# A minibinder at the surface of a DNA-repair methyltransferase

The starting design is a helical, 84-residue minibinder that lays its fourth helix across a methylated-DNA--[protein]-cysteine S-methyltransferase from Lactobacillaceae. That helix meets a glycine-rich loop and nearby helices on the target, while acidic side chains elsewhere in the binder reach basic target residues. All structures and outcomes here come from computational prediction and assessment of the interface, not from measurement.

Target sequence: MTQLYYDTVPFEDGLLQLLASSKGIVFIGSPNESVSEANTYIDDPLAVANAIKDTSITEPYIKLLTQYLSGQTTDFDTIRIDNLTVGTQLQRDVWTALRMIPYGMTCDYSTIAQNIGKPTAIRAVASAVAKNPVLIVTPCHRVIRKDGGMGGYRGGLPMKKALLKLEQRD

Starting design: MERVLARLDELLAKRGYSPERREIVKHAYRALEEESEGPYREFLKARGLNPESVETSRAFSEAIPEVDDIALEVLREVEEEEAQ

In silico complex, binder last:
Amino acid sequence: MTQLYYDTVPFEDGLLQLLASSKGIVFIGSPNESVSEANTYIDDPLAVANAIKDTSITEPYIKLLTQYLSGQTTDFDTIRIDNLTVGTQLQRDVWTALRMIPYGMTCDYSTIAQNIGKPTAIRAVASAVAKNPVLIVTPCHRVIRKDGGMGGYRGGLPMKKALLKLEQRD
Amino acid sequence: MERVLARLDELLAKRGYSPERREIVKHAYRALEEESEGPYREFLKARGLNPESVETSRAFSEAIPEVDDIALEVLREVEEEEAQ
């Protein structure tokens, strides 16, 4: 059983829930949701239920995320993600491809499908993007539709637009 | 497209989806197929709903995996019916 640690990240006038293990970030949630949202996205409800608060574990993540949200940093090179073996292989491939989209750039769903070697699997790619367990650090907000439409975003479109606007620096 | 949406509605009802949720899922299917959210935004405006609200946009995002889960079954059933 993996020990999880919970904390929160300020986002605008609300909070995002964060779960981490000793190996890295496990989950970043939607604004103003409880940590139980993680039960939809990670496959270990006992670990979520048994999560404890330990700022010595979580503070480095909170600090870096806060710096990103204030525009002070553009990368998460020092943060590891702990997948907890969540998701299908296709889903994990998609999430890995998302992390390769540079700060300030966007990509469409068909390009992600091509990048993972499955160019005809656009619906499955869109599904994987929507199921991303780690908002911001796995940057699903950087995926937009080919026509420029926002698509979906687990944190809601206001958050997606705020992150995209932040990354444009103006 | 209408036959696919009608069959999708039938399968969603069988899975216990509310009428409101079924409309959102059907529009998620249409948005993926047409690569446009324009029709969905018009649907929401007609009902006095704000597509930019947290609740509405999250509901749409959650519908996308639901489309993926059953889309192949729906498409094959419609194609078989049209071939008869």

Each variant is made from, and compared with, the best design so far, called the incumbent.

## Along the glycine-rich loop

What does S53→E do to a binder loop serine that only grazes target P158? It is predicted to weaken binding greatly, leaving no reliable placement for the binder. So light an original contact does not explain the loss.

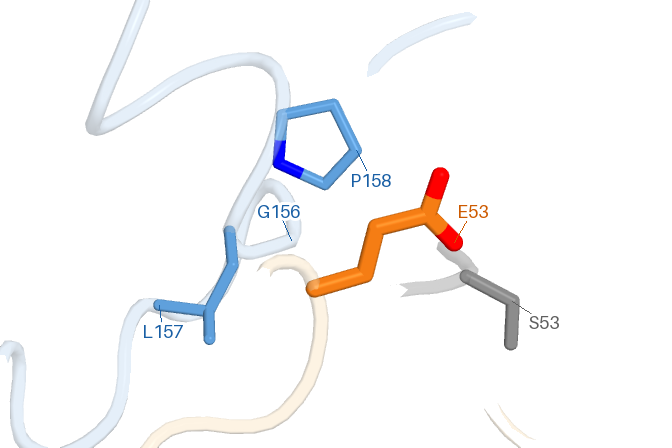
S53→E overlaid on the incumbent's pose near target G156, L157 and P158, with the old side chain gray, the new one orange and target residues blue. Dashes in these pictures mark polar contacts in a single prediction; the text goes by what most predictions agree on, which may be fewer bonds.

Binder S57 rests against target G156 and L157 and hydrogen-bonds to the L157 backbone, so how does S57→F fare? It underperforms badly in silico, and the complex becomes uncertain. Phenylalanine lacks the hydroxyl and is probably too bulky to sit so near the target's main chain.

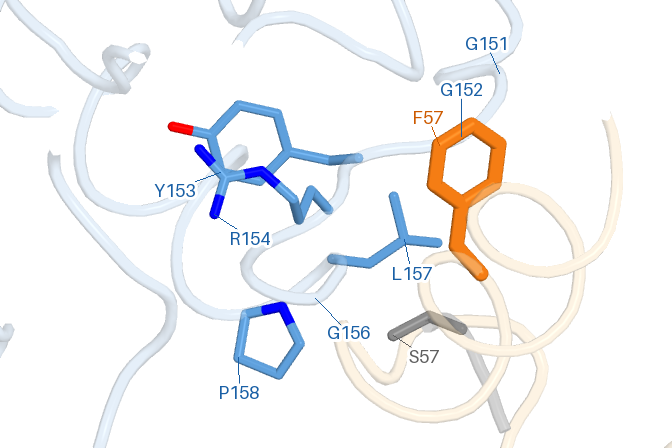
S57→F overlaid on the incumbent's pose near target G156, L157 and P158.

What about S61→T, where the binder's serine lies against target G152 and Y153 and hydrogen-bonds to the backbones of Y153 and R154? This mutation is predicted to strengthen binding, and the variant becomes the incumbent. Threonine keeps the packing and the Y153 bond while also reaching target A130. Its extra methyl group likely fills a small gap, outweighing the loss of the R154 bond and of one between binder D68 and target S127.

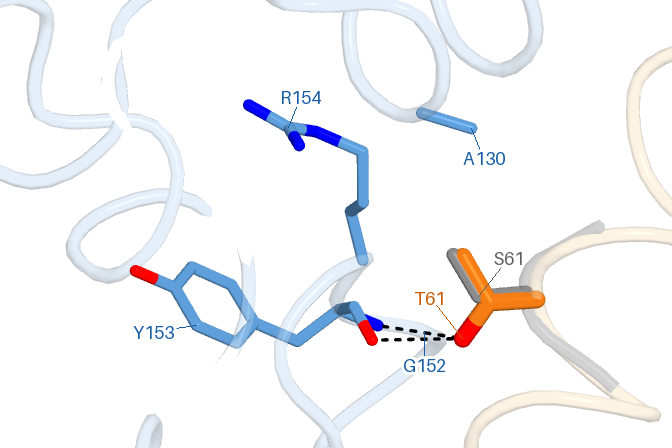
S61→T beside target A130, G152, Y153 and R154.

How does T61→D affect that fit against target A130, G152 and Y153? It is expected to hurt severely, so threonine stays. No dependable binding geometry emerges, perhaps because a carboxylate is costly to bury and cannot donate a hydrogen bond as serine and threonine can.

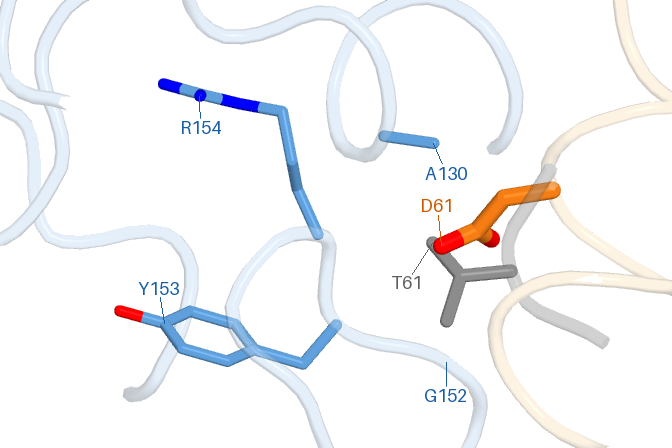
T61→D beside target A130, G152, Y153 and R154.

## Around target R145

Binder E37 leans on target R145 and hydrogen-bonds to the backbone of target G151, so what follows from E37→Q? The variant underperforms in silico. Glutamine loses the backbone bond and only brushes R145. Since the two side chains are similar in size, the negative charge probably helps hold glutamate in place.

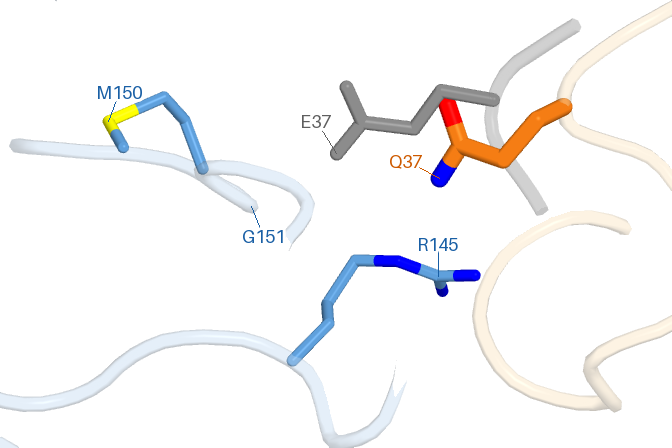
Binder E37→Q near target R145, M150 and G151.

What if E37→W offers a large ring in place of those contacts with R145 and G151? Predicted binding weakens sharply, and the binder cannot be placed with confidence. Tryptophan can stack against arginine, but this site appears to prefer a slimmer, charged hydrogen-bond acceptor.

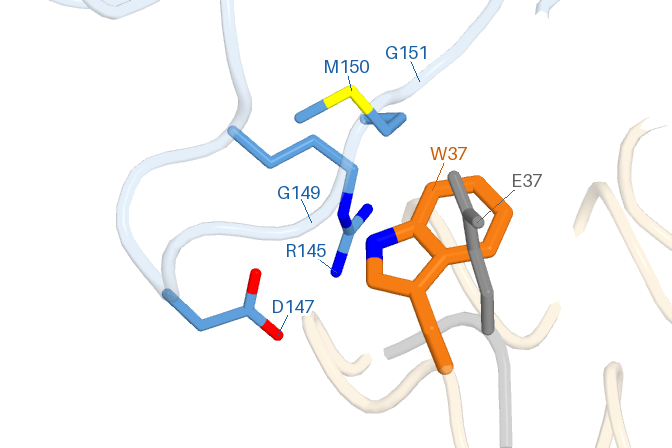
Binder E37→W superimposed on the incumbent's pose near target R145, D147 and G151.

Next door, how does S36→D play out at a binder loop residue that just skims target R145 and D147? It is expected to hurt greatly, with no convincing complex to inspect. One possibility is that repulsion from D147 outweighs attraction to R145.

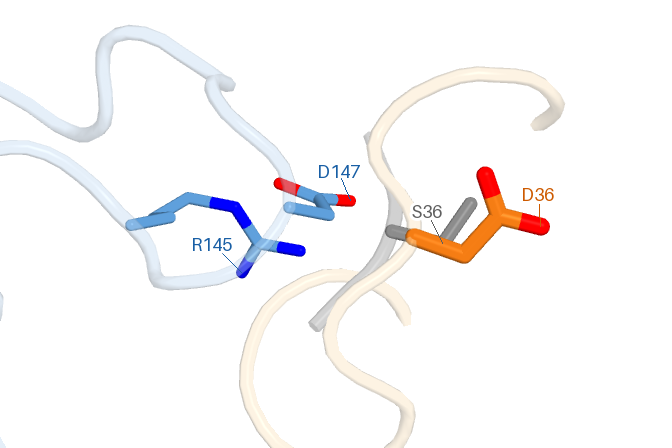
S36→D superimposed on the incumbent's pose near target R145 and D147.

Binder A31, in the second helix, hydrogen-bonds to target R145 through its backbone, so what does A31→I change? The variant underperforms by a wide margin in silico, and its docking is unresolved. A larger, branched side chain may shift the helix and move that backbone out of position.

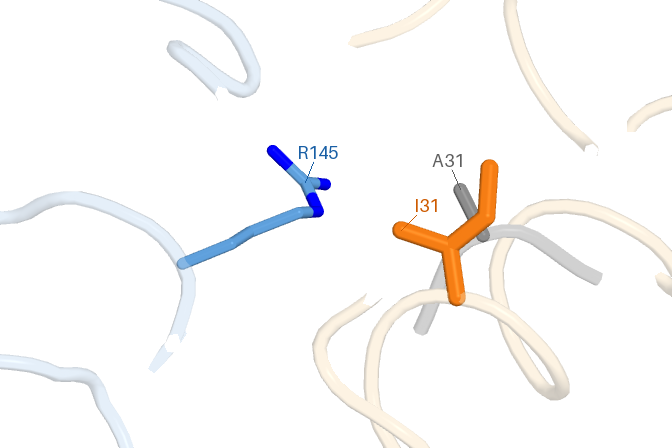
A31→I beside target R145.

## The target's helices and neighboring contacts

What comes of I64→L, which exchanges isomers where the binder's fourth helix touches target A126? It is predicted to weaken binding substantially, and no trustworthy arrangement results. With size and hydrophobicity nearly unchanged, the position of the branch is the likely cause.

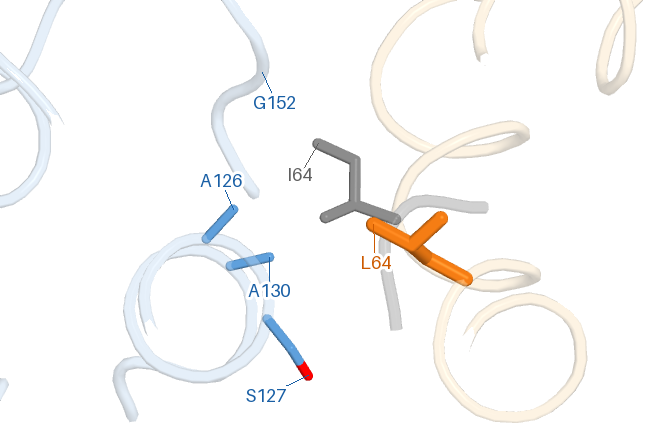
I64→L laid onto the incumbent's pose near target A126, S127, A130 and G152.

Binder loop residue E52 forms a salt bridge with target K161, so what happens when E52→D shortens it? The variant outperforms the incumbent in silico and takes its place. Aspartate makes the same salt bridge, so the contacts do not explain the gain, though a shorter side chain may give up less freedom on binding.

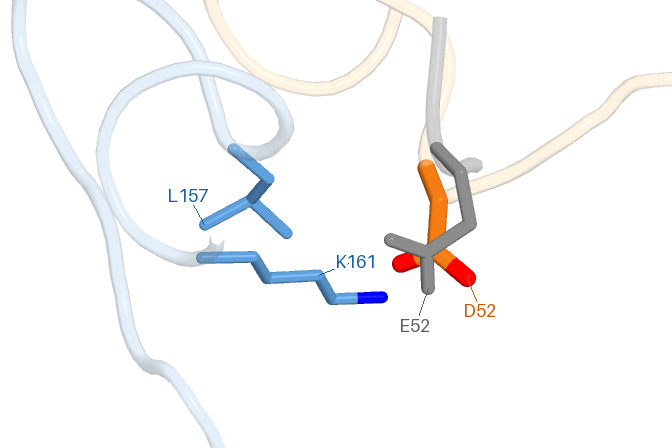
E52→D beside target L157 and K161.

Back at the backbone bond to target R145, what is the effect of trimming the binder with A31→G? It is expected to hurt heavily, leaving the binding mode in doubt. Glycine tends to loosen helices. Taken with the isoleucine variant, this suggests a position that needs both small size and helical stability.

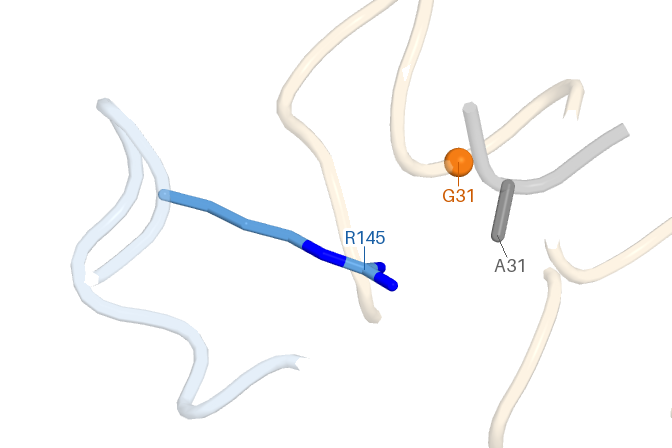
A31→G beside target R145.

How does P65→T fare, where the binder's proline nestles against target S127, A130 and K131? Predicted binding is far weaker, and the model settles on no credible complex. Although proline often disrupts helices, here its ring may supply both a packing surface and a local helix shape that suits the target.

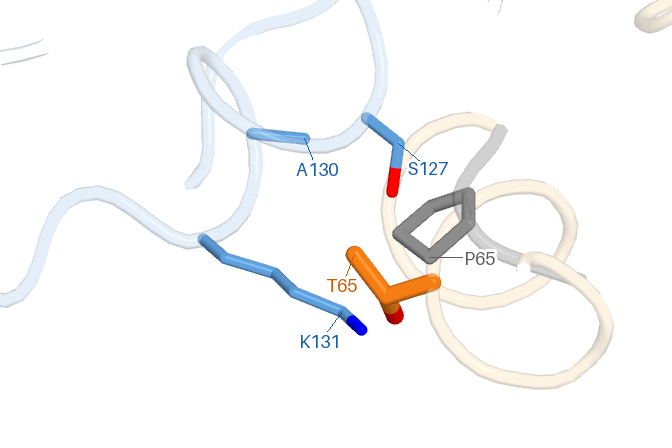
P65→T beside target S127, A130 and K131.

What does D52→T do at the binder's salt bridge with target K161? The variant underperforms severely in silico, so aspartate stays. The binder's position becomes uncertain, plausibly because neutral threonine cannot supply the charge pairing that both acids provide.

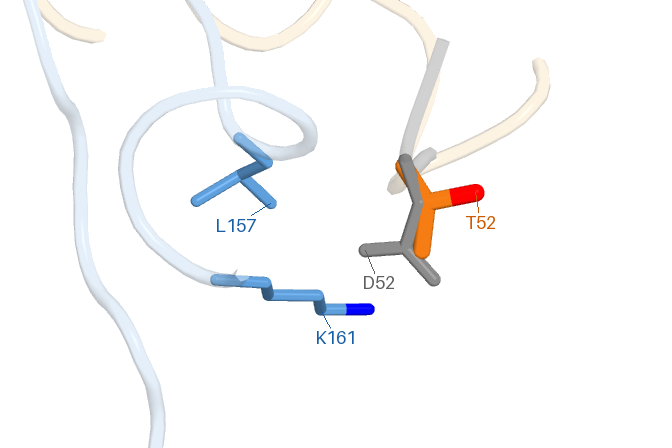
D52→T beside target L157 and K161.

## Along the binder's fourth helix

Binder L75 makes only glancing contact with target R123, so what results from L75→E? It is predicted to strengthen binding greatly, and it joins T61 and D52 in the incumbent. Glutamate forms a salt bridge with R123, and binder I64 gains packing against target S127 and A130. The new charge pair may seat the whole helix more closely.

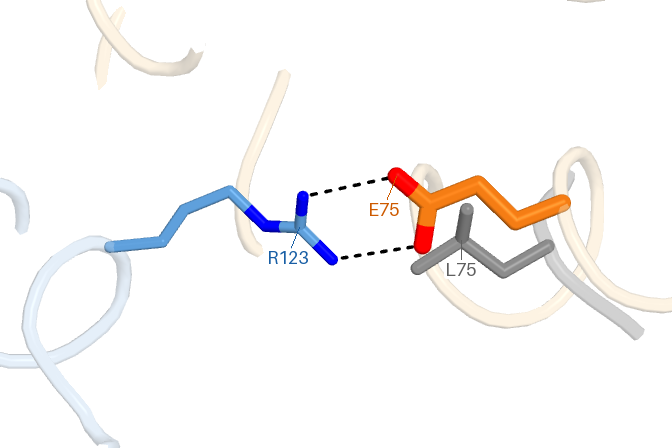
L75→E beside target R123.

What about T61→A, at the binder threonine that contacts target A130, G152 and Y153 and bonds to the Y153 backbone? It is expected to hurt, and it is not kept. Alanine still meets G152 and Y153 but loses the hydrogen bond and the A130 contact, while binder I64 loses its packing against target S127. Threonine's hydroxyl and modest bulk both seem to contribute.

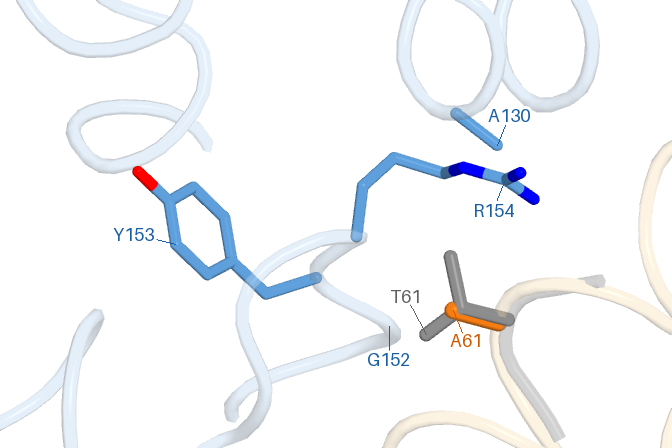
T61→A beside target A130, G152, Y153 and R154.

How does E75→Q compare, putting an amide where the binder has a salt bridge to target R123? It underperforms in silico, so glutamate remains. Glutamine scarcely reaches R123, much like the original leucine, which suggests that charge matters here more than polarity alone.

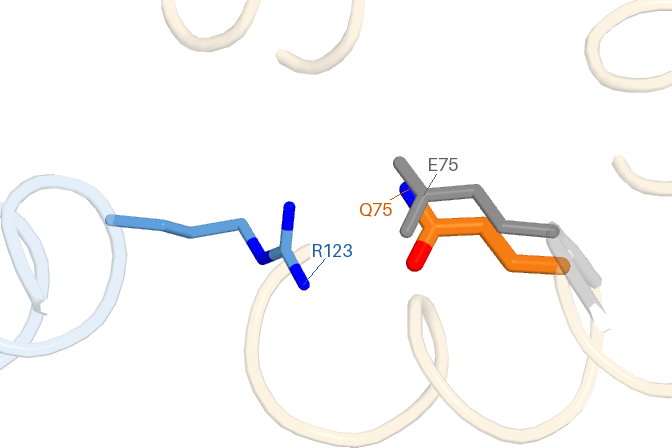
E75→Q beside target R123.

## The interface as a whole

The best design carries E52→D + S61→T + L75→E. It far outperforms the starting design in silico, and its interface is predicted with confidence.

Final design: MERVLARLDELLAKRGYSPERREIVKHAYRALEEESEGPYREFLKARGLNPDSVETSRAFTEAIPEVDDIALEVEREVEEEEAQ

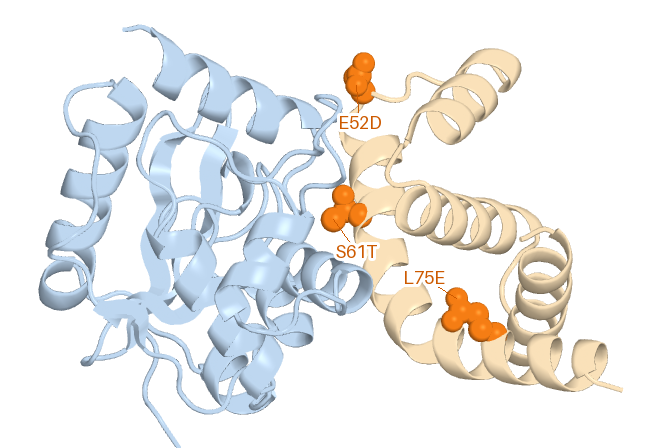
The final complex, with the target pale blue, the binder pale orange and the side chains from E52→D + S61→T + L75→E as orange spheres.

The predictions favor acidic binder residues opposite the target's basic ones: E33 and E75 at R123, E37 at R145, and D52 at K161, where aspartate ranks above glutamate. Binder R58, never varied here, supplies the reverse pairing with target E33 and E37.

Along the glycine-rich loop, they favor small hydroxyl-bearing side chains that bond to the target's backbone, with binder S57 reaching L157 and binder T61 reaching Y153. Against the target helix spanning A126 to K131, they prefer the particular shapes of binder I64 and P65.

The changes to avoid, by these predictions, are neutralizing binder position 37, 52 or 75, placing a large ring at 37 or 57, putting aspartate or alanine at 61, and exchanging A31 for a branched residue or glycine. Negative charge also needs the right setting: it is expected to help at 75, facing an arginine, but to hurt greatly at loop positions 36 and 53.